# A nanobody against a YraN family protein, residue by residue

The starting design was a 113-residue nanobody (VHH), modelled against a YraN family protein from Alphaproteobacteria.

Target sequence: MVGKQTADDRRWAEKTGRLAEYLTLWVYRLQGYRCLCRRCRIPFGEIDLLMKRGRRILVLEVKFRTQNHLPEEMALPSKTQCQRIRQAALWLTKRLVLTPQTEIRLQVVLWTGWVNMRVFEM

Starting nanobody: DVQLQASGGGSVQAGGSLRLSCVASQNIDDFPSVGWYRQVPGSQRERVALIAGRSTLYAGSVEGRFTISRDNAKNSIYLQMNNLKPEDSAVYYCRAGRDDSYWGQGTQVTVSS

Residues are numbered sequentially along each chain, not by an antibody scheme. The nanobody's CDR1 loop lay against target residues Leu76 to Thr80, while CDR2 reached the target's C-terminal stretch, Arg118 to Met122. Framework residue Arg47 formed a salt bridge with target Glu72.

Every structure and effect described here was computed, not measured. Each step made one replacement in the running best, initially the starting design.

## CDR2 and CDR1 at their target contacts

The first step was Ser55→Leu in CDR2, where the serine packed against target Phe120 and hydrogen-bonded to the backbone of Glu121. With leucine in place, predicted binding was far weaker than for the running best. The model could not place the variant reliably. Leucine has no hydroxyl for that bond, and its bulk may also have crowded the strand.

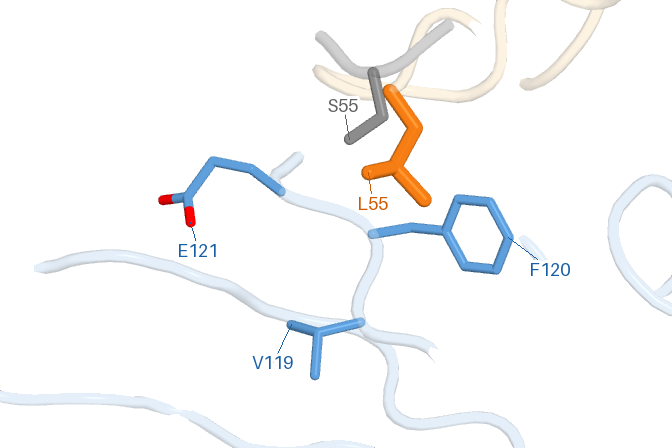
Ser55→Leu overlaid near target Val119, Phe120 and Glu121, with the old side chain gray, the new one orange and target residues blue. These views use one predicted model apiece and draw its polar contacts as dashes; the text counts only contacts that most of the models share.

Asp30→Asn changed a CDR1 residue that hydrogen-bonded to target Ser78 and Thr80 and to the backbone of Lys79 and Thr80. What it did to predicted binding was weaken it. No dependable pose emerged. Asparagine keeps the shape but loses the charge, which probably suited this cluster of hydrogen-bond donors.

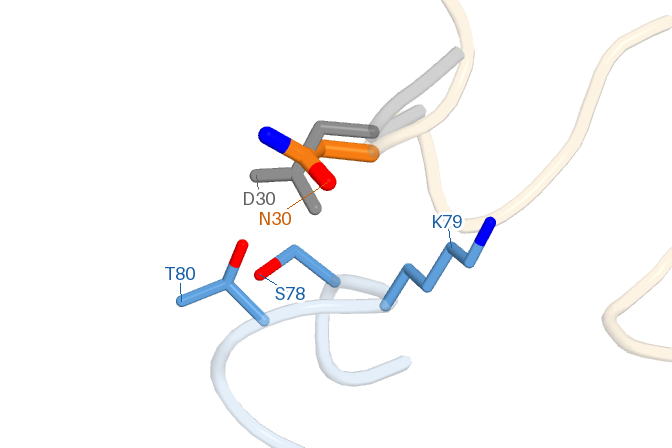
Asp30→Asn overlaid near target Ser78, Lys79 and Thr80.

Next came Leu57→Tyr, at a CDR2 leucine resting on target Arg118. Here, predicted binding stayed about where it was, and the leucine was kept. The tyrosine bonded to the backbone of target Val119 and packed on Phe120. Binder Arg95 gained a salt bridge to target Glu73, but binder Ser55 lost its packing on Phe120, so gains and losses may have cancelled.

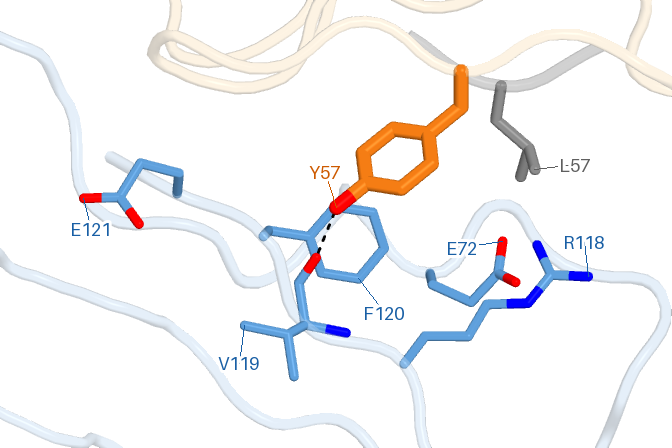
Leu57→Tyr near target Arg118, Val119 and Phe120.

## CDR3 and the surface around target Phe120

Arg95→Ser shortened a CDR3 side chain that only grazed target Glu73. Taken on its own, it appeared in the model to disfavor binding strongly. The variant had no well-defined placement, and so faint an original contact does not explain the loss.

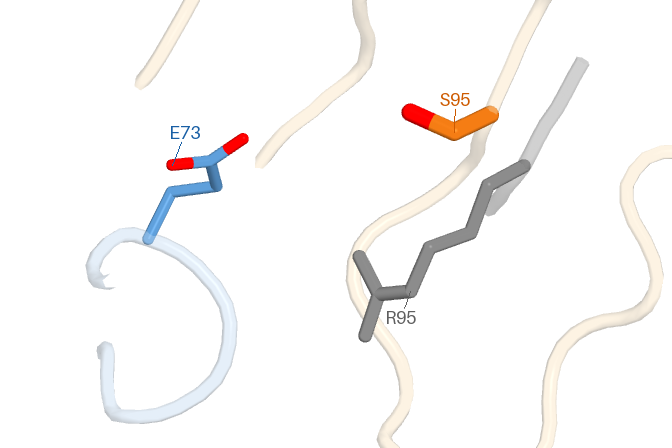
Arg95→Ser near target Glu73.

Ala52→Phe enlarged a CDR2 residue that touched only target Phe120. I'd call it a predicted winner for binding, and it became the running best. The ring packed against target Leu76, Pro77, Cys82, Val108, Phe120 and Met122, probably filling a hydrophobic hollow that alanine left mostly empty. The pose also shifted. Binder Asp30 traded its bonds to target Ser78 and the nearby backbone for packing and a salt bridge with Lys79, which binder Pro32 now touched too.

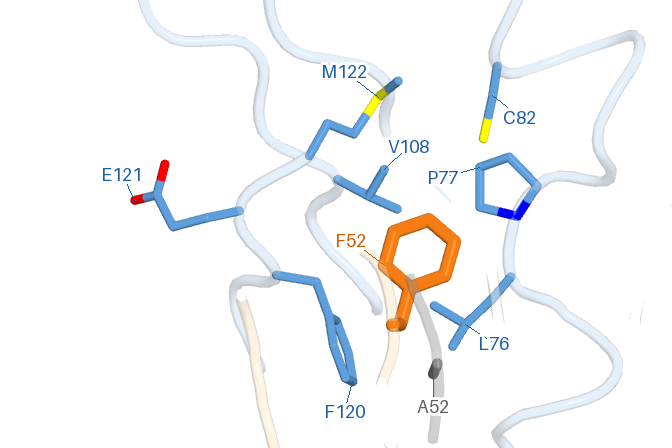
Ala52→Phe among target Leu76, Pro77, Cys82, Val108, Phe120 and Met122.

On this Phe52 design, Arg95→Trp replaced an arginine that now leaned on target Met74. According to the structural model, it left binding essentially unaffected, and the arginine stayed. The tryptophan made no persistent target contact, suggesting that the Met74 packing contributed little.

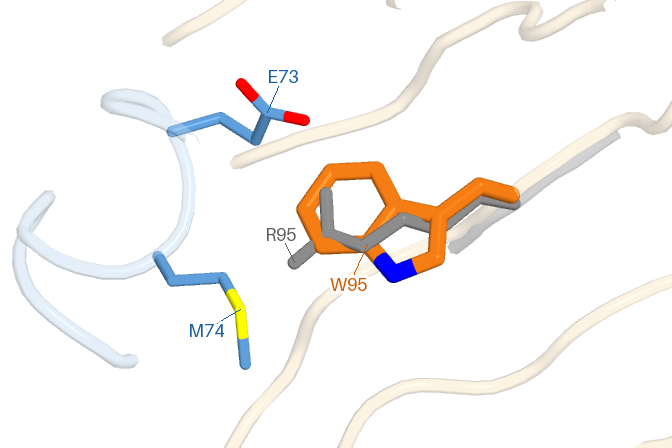
Arg95→Trp near target Glu73 and Met74.

Arg98→Tyr altered a CDR3 residue that packed on target Lys79 and shared a backbone-to-backbone hydrogen bond with it. With tyrosine there, predicted binding was weaker than for the running best. The ring only brushed target Glu73, Pro77 and Ser78, and binder Asp99 lost its bonds to Ser78 and the backbone of Lys79 and Thr80. The replacement seems to have unsettled the loop beyond its own position.

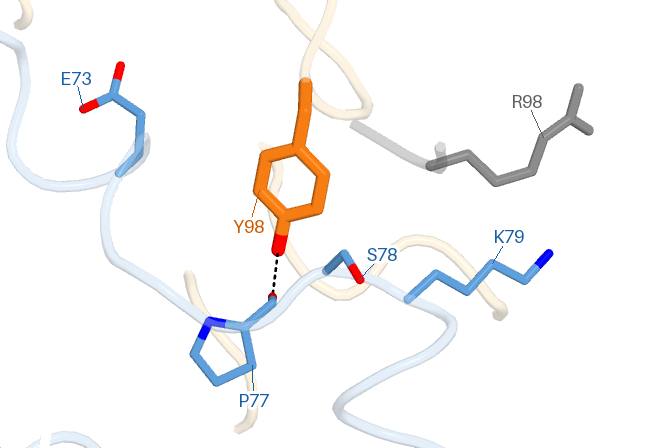
Arg98→Tyr near target Glu73, Pro77, Ser78 and Lys79.

Arg54→Ser came next, in CDR2. The arginine paired its backbone with that of target Glu121 and also bonded to the backbone of Met122. The computed effect was to weaken binding sharply. No trustworthy pose was found. Serine could in principle keep the backbone pairing, so the long side chain's reach to the target's C-terminus may have been what mattered.

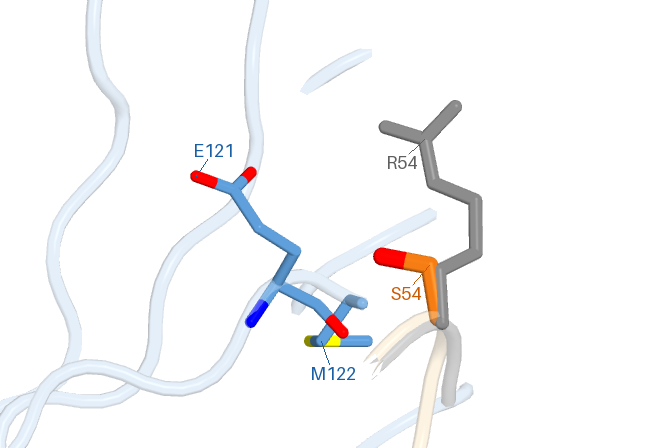
Arg54→Ser overlaid near target Glu121 and Met122.

Phe52→Ile exchanged the ring in the hollow between target Leu76 and Met122 for a branched aliphatic group. When it came to this replacement, predicted binding got much worse. The model settled on no reliable arrangement. Hydrophobicity alone was apparently not enough: even alanine had supported a pose, so isoleucine's branching near the backbone may have fitted badly.

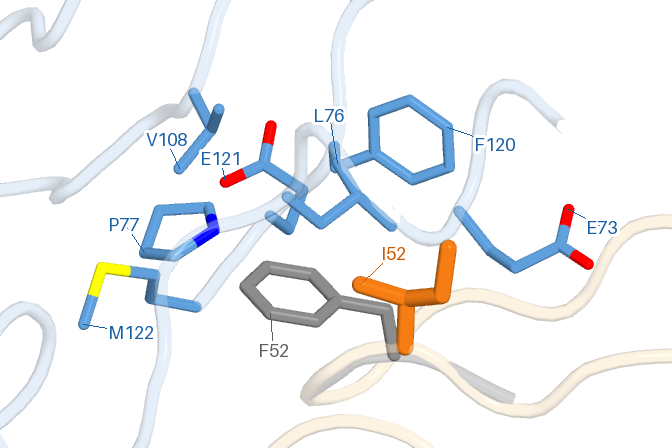
Phe52→Ile overlaid near target Leu76, Pro77, Val108, Phe120 and Met122.

## Around target Lys79 and Glu73

Arg98→Lys kept the positive charge on the residue lying against target Lys79. Taken on its own, it appeared to disfavor modelled binding. The lysine held no lasting target contact. Since tyrosine also fell short, the loop may depend on arginine's particular shape and hydrogen bonding more than on charge or bulk.

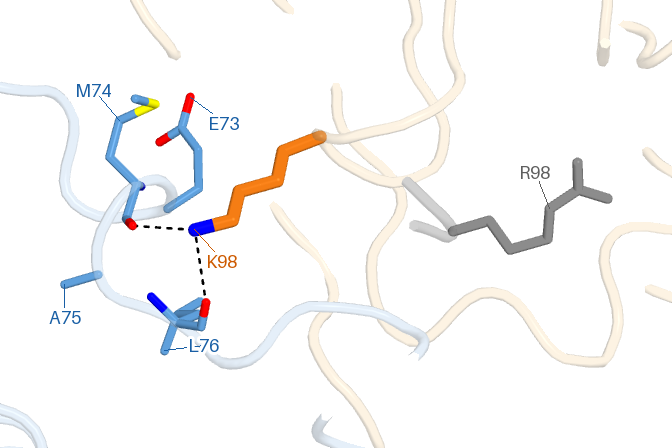
Arg98→Lys near target Glu73, Met74, Ala75 and Leu76.

Leu50→Trp enlarged a CDR2 side chain that packed against target Glu73. I'd call it a heavy loser for predicted binding. The variant could not be positioned with confidence, plausibly because the indole was too big for the space between the proteins.

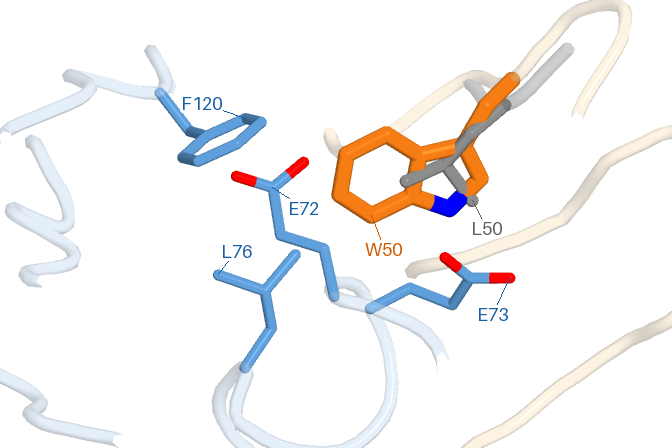
Leu50→Trp near target Glu72, Glu73, Leu76 and Phe120.

Asp30→Gln replaced the aspartate that packed on target Lys79 and formed a salt bridge with it. According to the model, this decreased binding. Glutamine scarcely reached the lysine. Binder Arg98 moved from Lys79 to target Met74 and Ser78, and binder Asp99 lost its bond to Ser78. Both neutral amides had now fared worse, which suggests that the negative charge mattered.

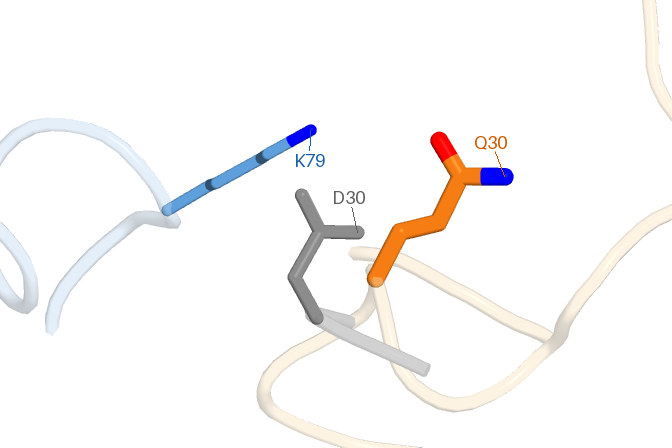
Asp30→Gln near target Lys79.

Asp99→Leu changed the CDR3 residue that packed on target Ser78 and hydrogen-bonded to Ser78, Thr80 and the backbone of Lys79 and Thr80. With leucine in place, expected binding was far weaker than for the running best. The pose became uncertain. A carboxylate suits the hydroxyls and exposed backbone NH groups at the start of a helix, and leucine probably left them unsatisfied.

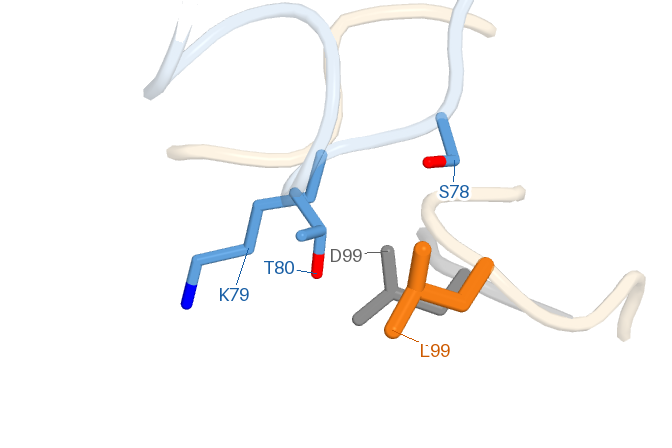
Asp99→Leu overlaid near target Ser78, Lys79 and Thr80.

## Along the target's C-terminal strand

Ser55→Asp put a charge on the residue still touching target Phe120 and bonded to the Glu121 backbone. What it did to predicted binding was weaken it greatly. No credible pose resulted. Aspartate, like leucine, is larger than serine and cannot ordinarily donate a side-chain hydrogen bond, so this spot probably needs a small donor.

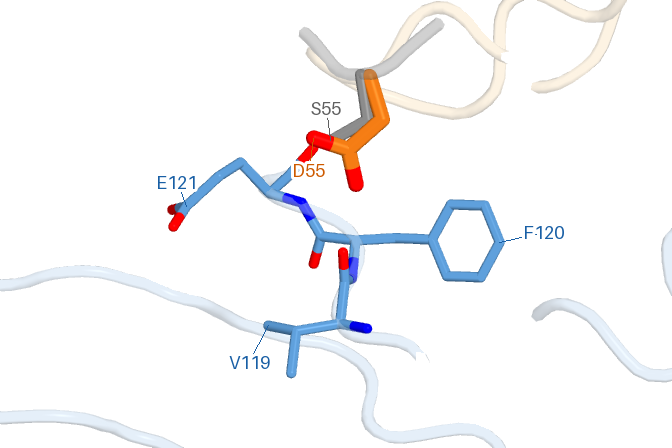
Ser55→Asp overlaid near target Val119, Phe120 and Glu121.

Leu57→Asp put a charge on the residue packed against target Arg118 and Phe120. This time predicted binding got better, and the variant, carrying Phe52 and Asp57, became the running best. The aspartate kept both packing contacts and added a salt bridge to Arg118, while binder Leu50 gained contact with Phe120. Charge pairing, which neither leucine nor tyrosine offered, is the likely reason.

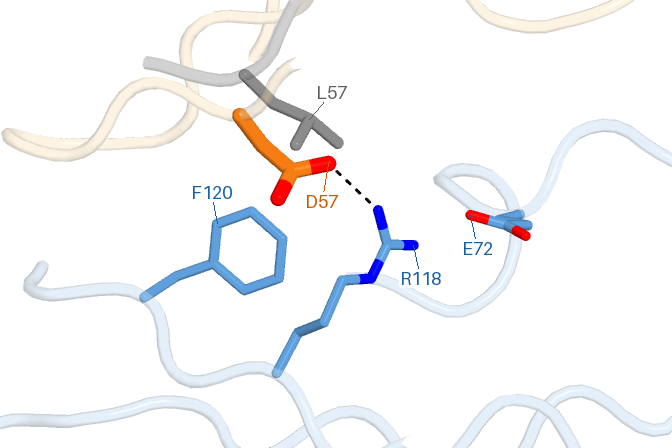
Leu57→Asp near target Glu72, Arg118 and Phe120.

## The flanking CDR1 and CDR3 loops

Asp29→Glu lengthened a CDR1 residue that by now had no consistent target contact. Taken on its own, it appeared in the prediction to disfavor binding. Glutamate found no partner either, yet binder Asp99 lost its packing and hydrogen bond with target Ser78. The effect was presumably indirect, and the contacts do not show how it arose.

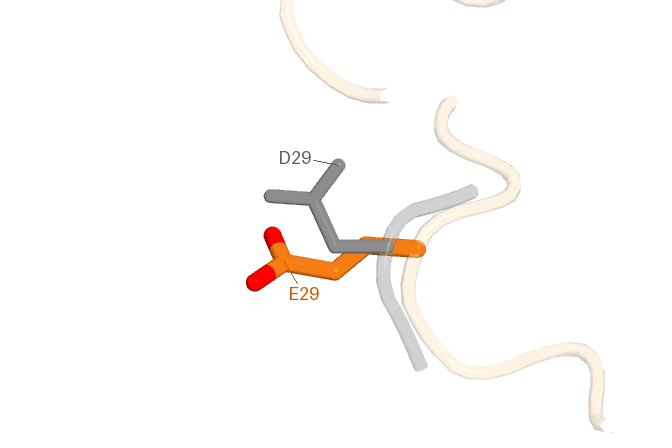
Asp29→Glu, with no target residue close enough to be drawn.

Pro32→Ser replaced a CDR1 proline packed on target Lys79 and Cys82. I'd call it a predicted loser for binding. The serine bonded to the backbone of target Pro77 and touched Ser78, and binder Asp29, Arg47 and Arg98 made new contacts. However, binder Asp30 and Arg98 both lost their packing on Lys79, and Arg98 its backbone bond there. Proline's rigid ring may have organized the loops around that lysine.

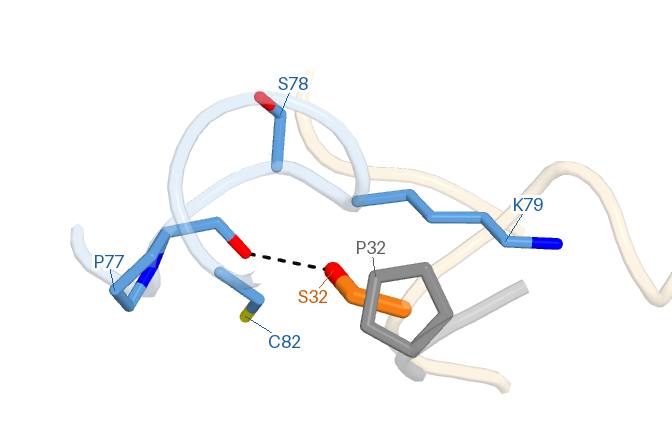
Pro32→Ser near target Pro77, Ser78, Lys79 and Cys82.

Arg95→Tyr removed an arginine that, in this design, packed on target Glu73 and formed a salt bridge with it. According to the structural model, binding decreased steeply. The nanobody adopted a different pose, with the tyrosine packed on target Arg41 and bonded to its backbone. The lost salt bridge may have contributed, but tryptophan had been tolerated in an earlier design, so no simple rule fits this position.

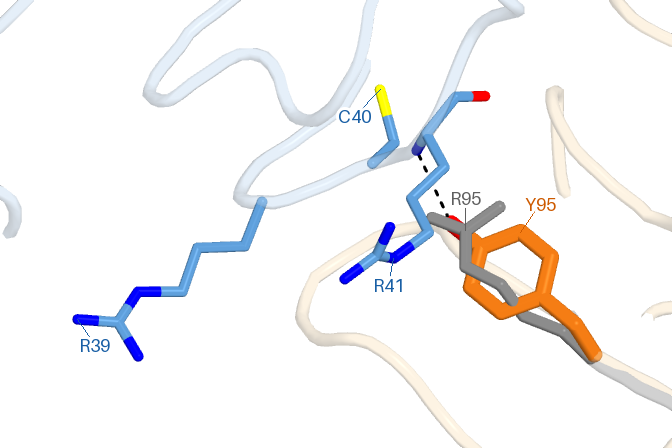
Arg95→Tyr near target Arg39, Cys40 and Arg41.

## The resulting interface

The overall best design carried Ala52→Phe + Leu57→Asp. Its predicted binding was far better than that of the start, although the modelled interface was only moderately confident.

Final nanobody: DVQLQASGGGSVQAGGSLRLSCVASQNIDDFPSVGWYRQVPGSQRERVALIFGRSTDYAGSVEGRFTISRDNAKNSIYLQMNNLKPEDSAVYYCRAGRDDSYWGQGTQVTVSS

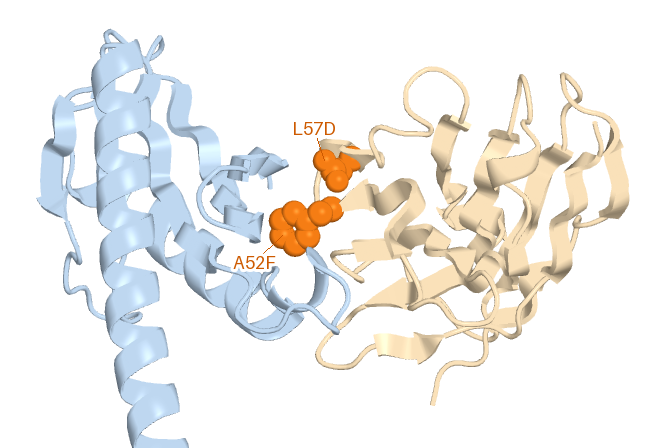
The whole final complex, with the target pale blue, the nanobody pale orange, and Phe52 and Asp57 as orange spheres.

The predictions favor an aromatic ring at binder position 52, filling the hollow lined by target Leu76, Pro77, Cys82, Val108, Phe120 and Met122. Along the target's strand, they favor an acidic residue at 57 facing Arg118, a small hydroxyl at 55, arginine at 54 and a side chain of leucine's size at 50.

Around target Ser78 to Thr80, they favor binder Asp30 pairing with Lys79 and Asp99 accepting hydrogen bonds, supported by Pro32 and Arg98. Binder Arg95 and the untested Arg47 complement target Glu73 and Glu72.

They argue against isoleucine at 52, extra bulk at 50 or 55, serine or tyrosine at 95, and loss of charge at 30 or 99. Even conservative replacements, such as lysine at 98 or glutamate at 29, weakened predicted binding.